Changes to a minibinder against Stenotrophomonas ZapA

The target was the cell division protein ZapA from Stenotrophomonas.

Target sequence: MTPSELEARFAQYDERIAALEAEKQANSWFTLAVIGSHPDTEMLLEVVRAAIQTLRGKTSSEAPAGVAAATVLRLLEIERQILKAQQSRQELAEAAEAERLLEQQRAGSEQER

Starting binder sequence: SMTKQQLKWFIANVAANKDDDGAEEIKKELLKRADEMPSEEVIKILFGYYMGGPEGFREAAKQ

All structures and effects on binding were computed rather than measured, so they may be mistaken.

The first round made two changes to the binder, Q6M and F47D, and the modelled interaction got much weaker. In the starting design, Gln6 on the binder's first helix lay against target Ser37 and hydrogen-bonded to its backbone, while Phe47 on the third helix rested on target Trp29. Methionine lacks glutamine's amide, and aspartate puts a charge where an aromatic ring had been. Either could have been costly, but the variant could not be placed reliably on the target. The starting design remained the parent sequence, the one on which further changes were made.

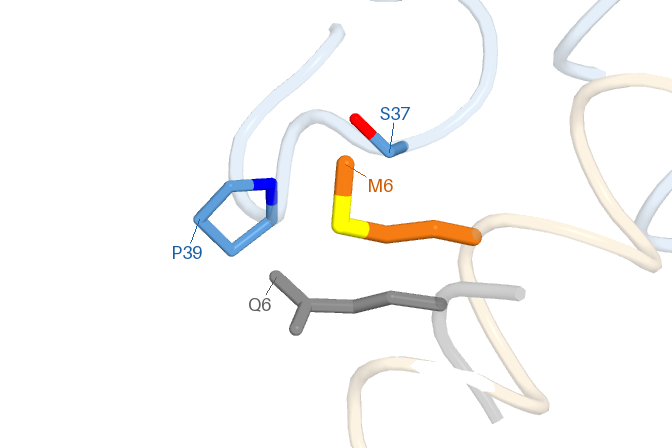
Q6M overlaid on the parent's pose near target Ser37 and Pro39, with the old side chain gray, the new one orange and target residues blue. In every panel, a dashed line is a polar contact in that particular model; only those that persist from model to model count as bonds in the text.

Round two tried Q6L alone, which was predicted to destabilize the complex greatly. No dependable binding geometry emerged. Leucine is close to glutamine in size, but its side chain cannot hydrogen-bond to the backbone of target Ser37, which suggested that this polar contact mattered. Gln6 stayed.

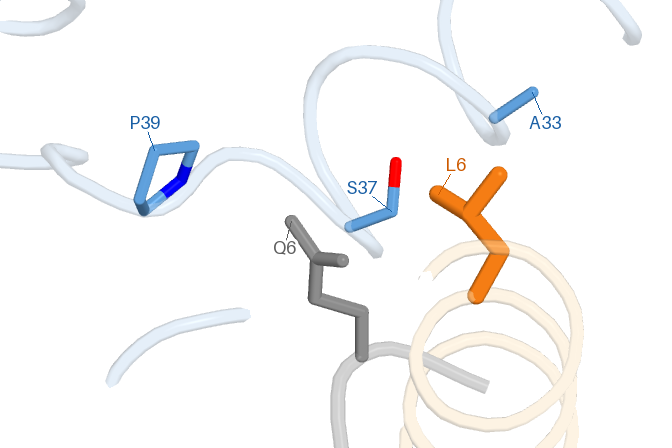
Q6L overlaid on the parent's pose, with target Ala33, Ser37 and Pro39.

Round three combined F10W and N13Q, and gave a far weaker modelled interaction. Binder Phe10 had nestled against target Trp29, Leu32 and Ala33, and binder Asn13, a helical turn along, had touched target Gly36 and Ala85. Both replacements were larger, so crowding was plausible, but the variant's position was uncertain and neither change could be singled out. Both were dropped.

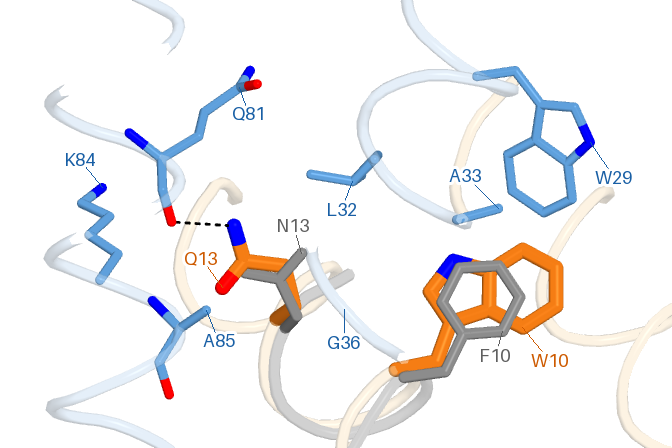
F10W and N13Q among target Trp29, Leu32, Ala33, Gly36, Lys84 and Ala85.

With F10Y, A12E and L31F in round four, the modelled interaction got weaker. Tyrosine added a hydroxyl to a ring in largely nonpolar surroundings. Glutamate brought length and charge where binder Ala12 had only grazed target Ser88 and Leu92, and phenylalanine added bulk where Leu31, on the binder's second helix, had met target Leu92. Without a trustworthy structure the cause stayed open, and the parent sequence was kept.

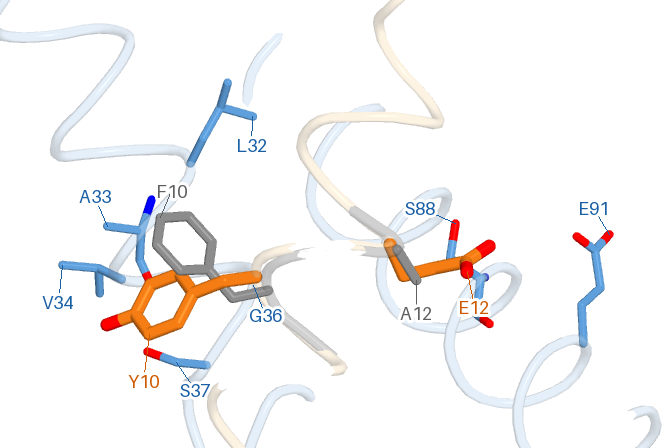
F10Y and A12E overlaid on the parent's pose, near target Leu32, Ala33, Gly36, Ser88 and Glu91.

N17D, in round five, was predicted to destabilize the complex. Binder Asn17 had made only glancing contact with target Leu32 and Lys84, and the variant had no reliable placement, so the contacts did not explain the result. An acid near a lysine might look attractive, but aspartate also gives up a hydrogen-bond donor and is harder to strip of water. Asn17 was retained.

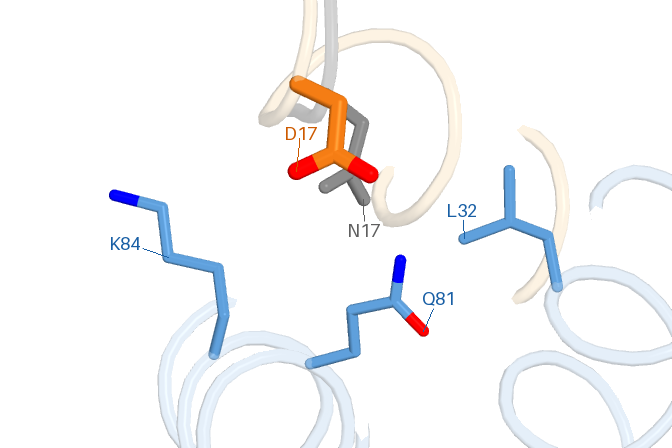
N17D with target Leu32, Gln81 and Lys84.

Round six brought in A12M, L46P and M51R, and the modelled interaction weakened sharply. On the binder's third helix, Leu46 had leaned on target Trp29 and Met51 on target Gln25. Proline tends to break helices, making it a natural suspect, although the bulk at position 12 or the charge at position 51 could also have contributed. The new contacts could not be established, and the changes were discarded.

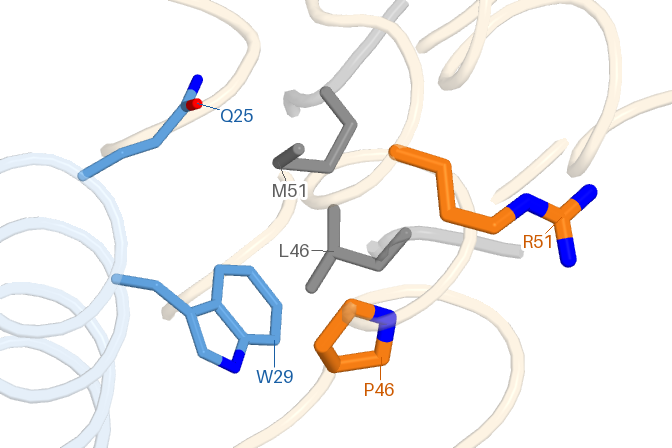
L46P and M51R overlaid on the parent's pose, beside target Gln25 and Trp29.

In round seven, F47I made the modelled interaction weaker. The binder gave up the ring that had rested on target Trp29, and no clear bound arrangement was found. Isoleucine is also hydrophobic, so that property alone was apparently not enough here. The parent sequence stood.

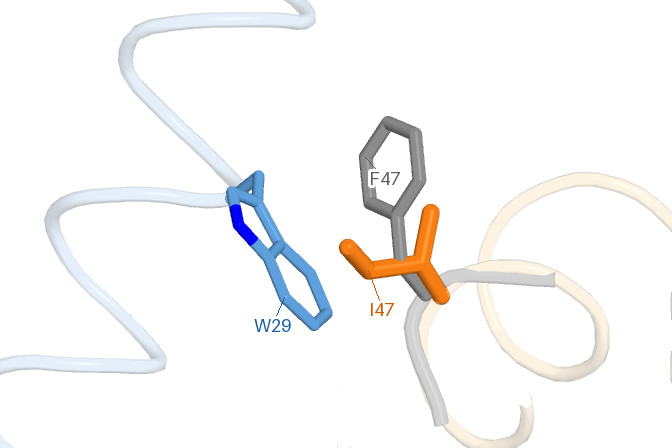
F47I beside target Trp29.

Round eight tested A16K, which left the predicted stability about the same. Ala16, on the binder's first helix, had touched target Lys84 and hydrogen-bonded to it through its own backbone. The new lysine instead lay along target Gln87 and Ser88 and formed a salt bridge with Glu91, while binder Tyr50 lost its hydrogen bond to the backbone of target Gln25. Gains and losses may have cancelled, and the change was not adopted.

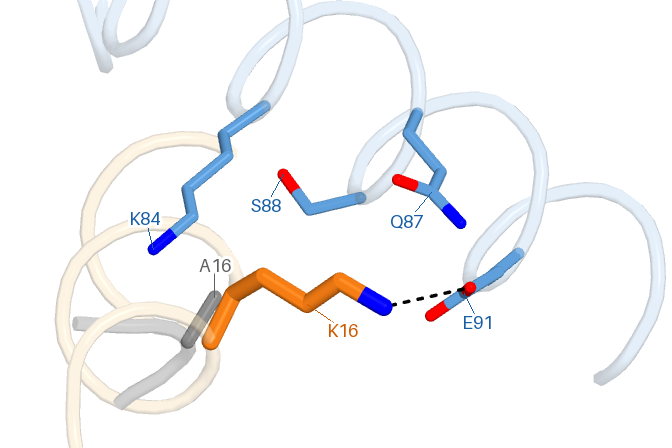
A16K with target Lys84, Gln87, Ser88 and Glu91.

F47L followed in round nine, with little effect on the modelled interaction. Leucine sat against target Trp29 as phenylalanine had. The contrast with isoleucine pointed to shape: isoleucine branches next to the backbone, whereas leucine and phenylalanine branch one carbon farther out, which may fit this helical site better. The parent sequence kept Phe47.

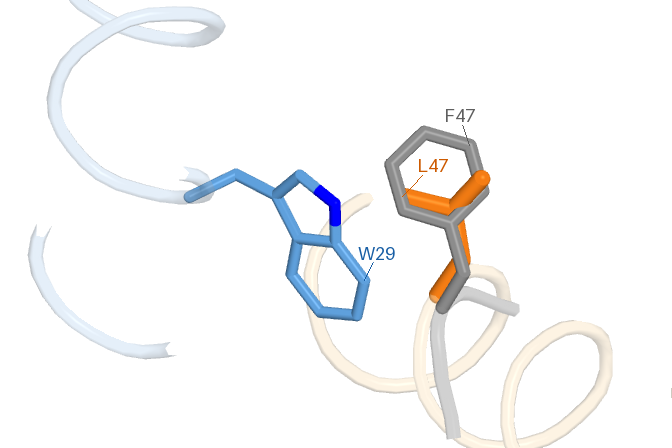
F47L beside target Trp29.

Round ten made A16S, and the complex was predicted to be about as stable as before. Serine only brushed target Lys84 and Ser88, and binder Tyr50 lost its hydrogen bonds to the backbone of target Gln25 and Trp29. Neither those bonds nor close contact at binder position 16 therefore seemed essential. The change was not carried forward.

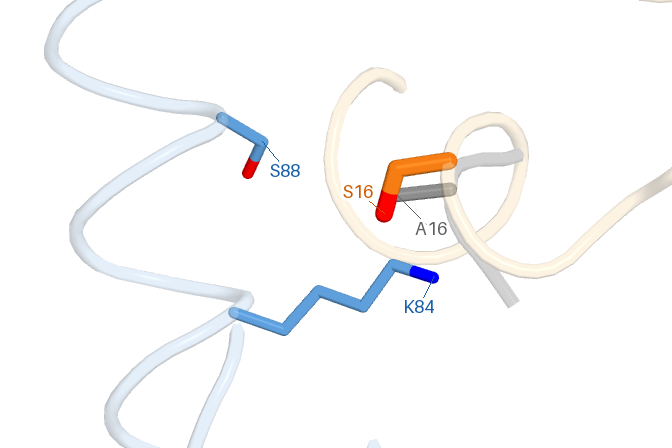
A16S near target Lys84 and Ser88.

Round eleven paired G22Q with F47H, and the modelled interaction got stronger. Position 22, on the binder's second helix, had no lasting contact with the target before or after. Binder His47 stayed against target Trp29, and binder Phe10 gained contact with target Gly36, although binder Tyr50 lost its hydrogen bonds to the target backbone and its contact with Ser28. Histidine keeps a flat ring and branches at the same carbon as phenylalanine, which may suit the tryptophan, while replacing glycine may have steadied the binder's helix. The effects could not be separated, and both changes entered the parent sequence.

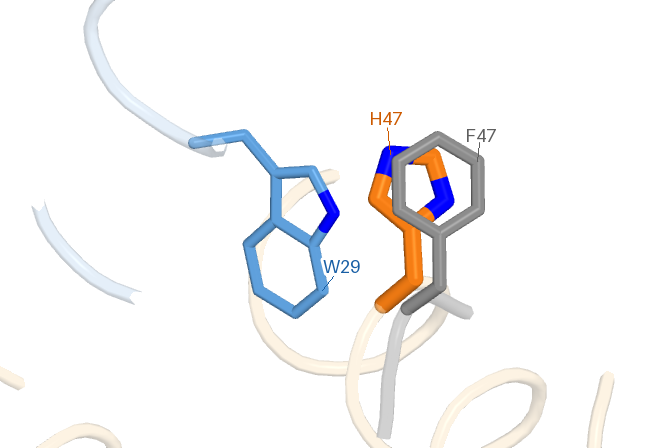
F47H beside target Trp29.

N13V, the change in round twelve, was predicted to stabilize the complex. Binder Asn13 had touched target Gly36 and Ala85, whereas valine contacted Leu32 and Ala85. Binder Ala12 also settled against target Leu92. A hydrocarbon side chain probably suited these nonpolar neighbors better than an amide that made no hydrogen bond to the target. Val13 joined the parent sequence.

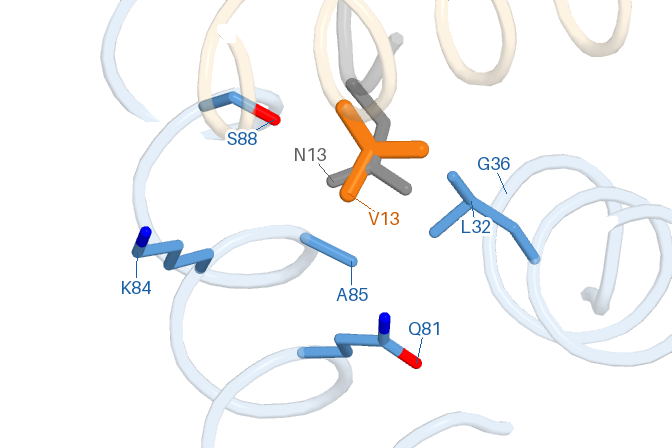
N13V among target Leu32, Gly36, Gln81, Lys84, Ala85 and Ser88.

Round thirteen introduced A12I, and the modelled interaction became much weaker. Isoleucine kept alanine's contact with target Leu92 and added Ser88, and binder Tyr50 regained target Ser28. However, binder Val13 lost target Leu32, and binder Leu31 lost target Leu92. The larger side chain may have acted as a wedge, gaining contact for itself at the expense of its neighbors. Ala12 was kept.

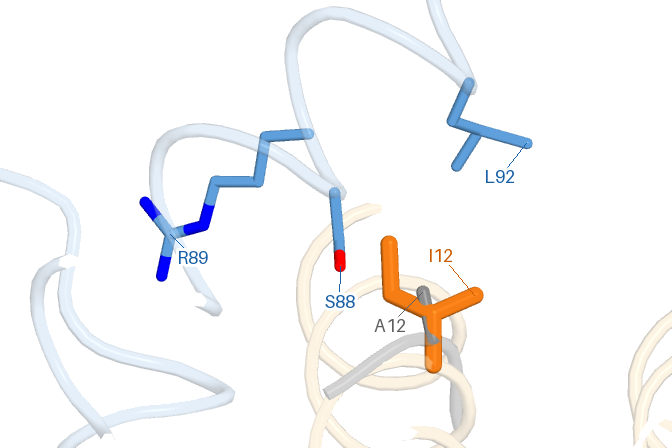
A12I with target Ser88, Arg89 and Leu92.

Together, V13L, M37L and A61L strengthened the modelled interaction in round fourteen. Binder Leu13 kept valine's contacts with target Leu32 and Ala85 and also reached Ile35, Gly36 and Lys84, spanning two helical stretches of the target. Binder Asn17 gained hydrogen bonds to target Gln81 and Lys84, while binder Ala12 drew away from target Leu92. Binder positions 37, in a loop, and 61, in the fourth helix, had no persistent target contact in either version. Better filling by Leu13 was the most direct explanation, though it was not tested alone. All three changes passed into the parent sequence.

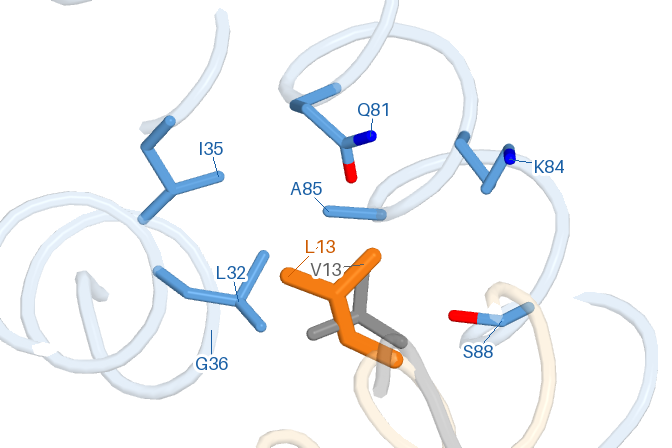
V13L among target Leu32, Ile35, Gly36, Gln81, Lys84 and Ala85.

Round fifteen tried L46F, for which a large destabilization was predicted. Both leucine and phenylalanine lay against target Trp29, so the contacts offered no explanation. The bigger, more rigid ring may simply have fitted poorly. The binder kept Leu46.

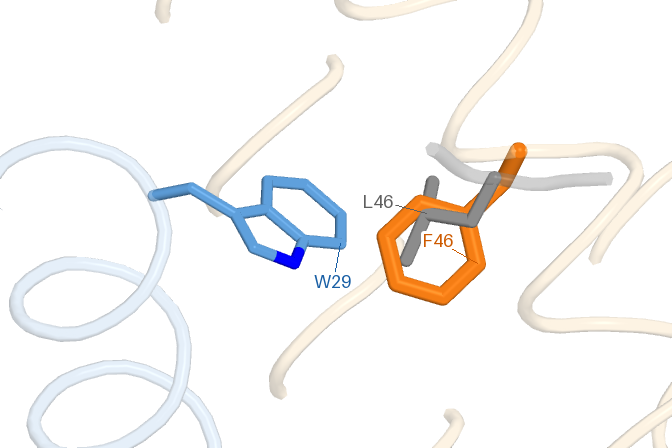
L46F beside target Trp29.

After F10W in round sixteen, the modelled interaction was essentially unchanged. The binder's tryptophan preserved the contacts with target Trp29, Ala33 and Gly36 and the backbone-to-backbone hydrogen bond with Gly36, but lost Leu32. This tolerance cast suspicion on N13Q in round three, although the parent sequence had changed since then. Phe10 was retained.

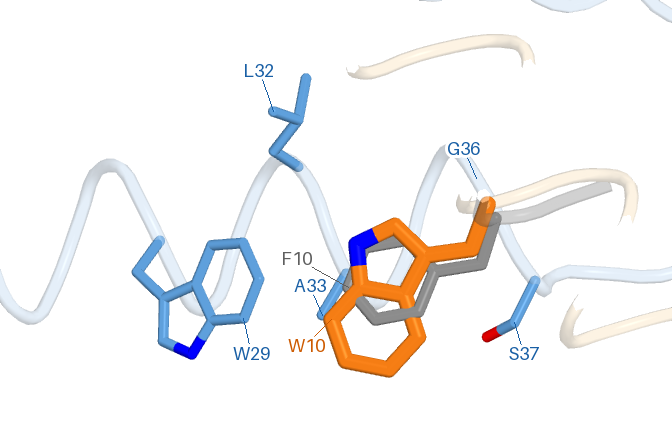
F10W with target Trp29, Leu32, Ala33, Gly36 and Ser37.

Round seventeen combined K8G and F10Y, which were predicted to destabilize the complex severely. Binder Tyr10 hydrogen-bonded to target Trp29 and kept the Ala33 contact and the backbone bond to Gly36, but no longer packed against Trp29, Leu32 or Gly36. Binder Leu46 lost target Trp29 as binder Met51 gained it, and binder Trp9 picked up target Pro39. The hydroxyl may have rearranged the packing around the target's tryptophan. Binder position 8 only skimmed target Leu92 in either form, but glycine there could have loosened the first helix, so neither change could be blamed alone. Neither was kept.

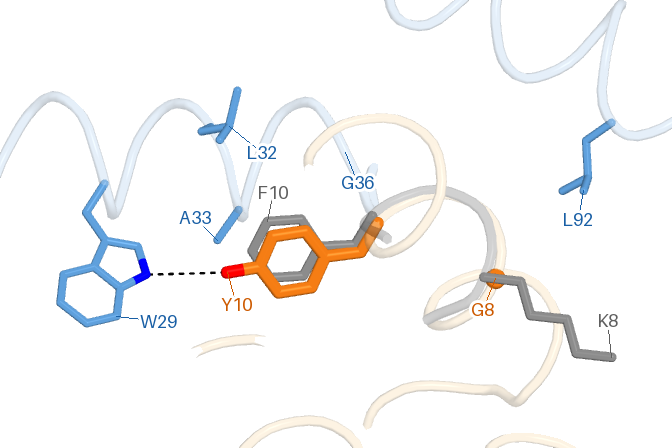
F10Y and K8G with target Trp29, Leu32, Ala33, Gly36 and Leu92.

The best design was the one from round fourteen, which differed from the start by N13L, G22Q, M37L, F47H and A61L. Its interface was predicted with confidence, and its modelled interaction was far stronger than that of the starting design.

Final binder sequence: SMTKQQLKWFIALVAANKDDDQAEEIKKELLKRADELPSEEVIKILHGYYMGGPEGFREALKQ

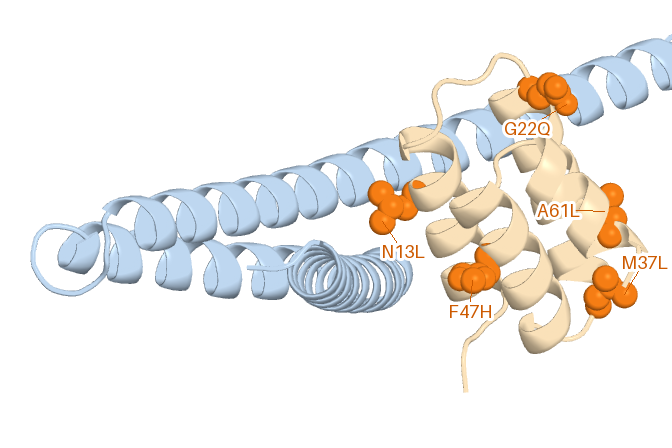
The whole final complex, with the target pale blue, the binder pale orange and the side chains that differ from the start as orange spheres.

Against ZapA, the predictions favored a nonpolar center with polar contacts at either end of the binder's first helix. Binder position 13 did best with an aliphatic side chain, with leucine in the best design bridging target Leu32, Ile35 and Gly36 to Lys84 and Ala85. Binder position 10 suited phenylalanine or tryptophan against target Trp29 and Ala33. Neutral amides were favored on the flanks, with binder Gln6 bonding to the backbone of target Ser37 and binder Asn17 to target Gln81 and Lys84. Binder Trp9 and Leu31 covered target Arg89 and Leu92, though neither was varied alone.

Around target Trp29, the favored binder residues were Leu46 and His47, accompanied by Tyr50, with Met51 nearby on target Gln25. Binder position 47 also accepted phenylalanine or leucine, and position 16 tolerated lysine or serine. The predictions argued against leucine at binder position 6, isoleucine at 12 or 47, aspartate at 17 and phenylalanine at 46. They also counselled caution over glycine at 8, tyrosine at 10, glutamine at 13, proline at 46 and aspartate at 47, although these were tried only alongside other changes.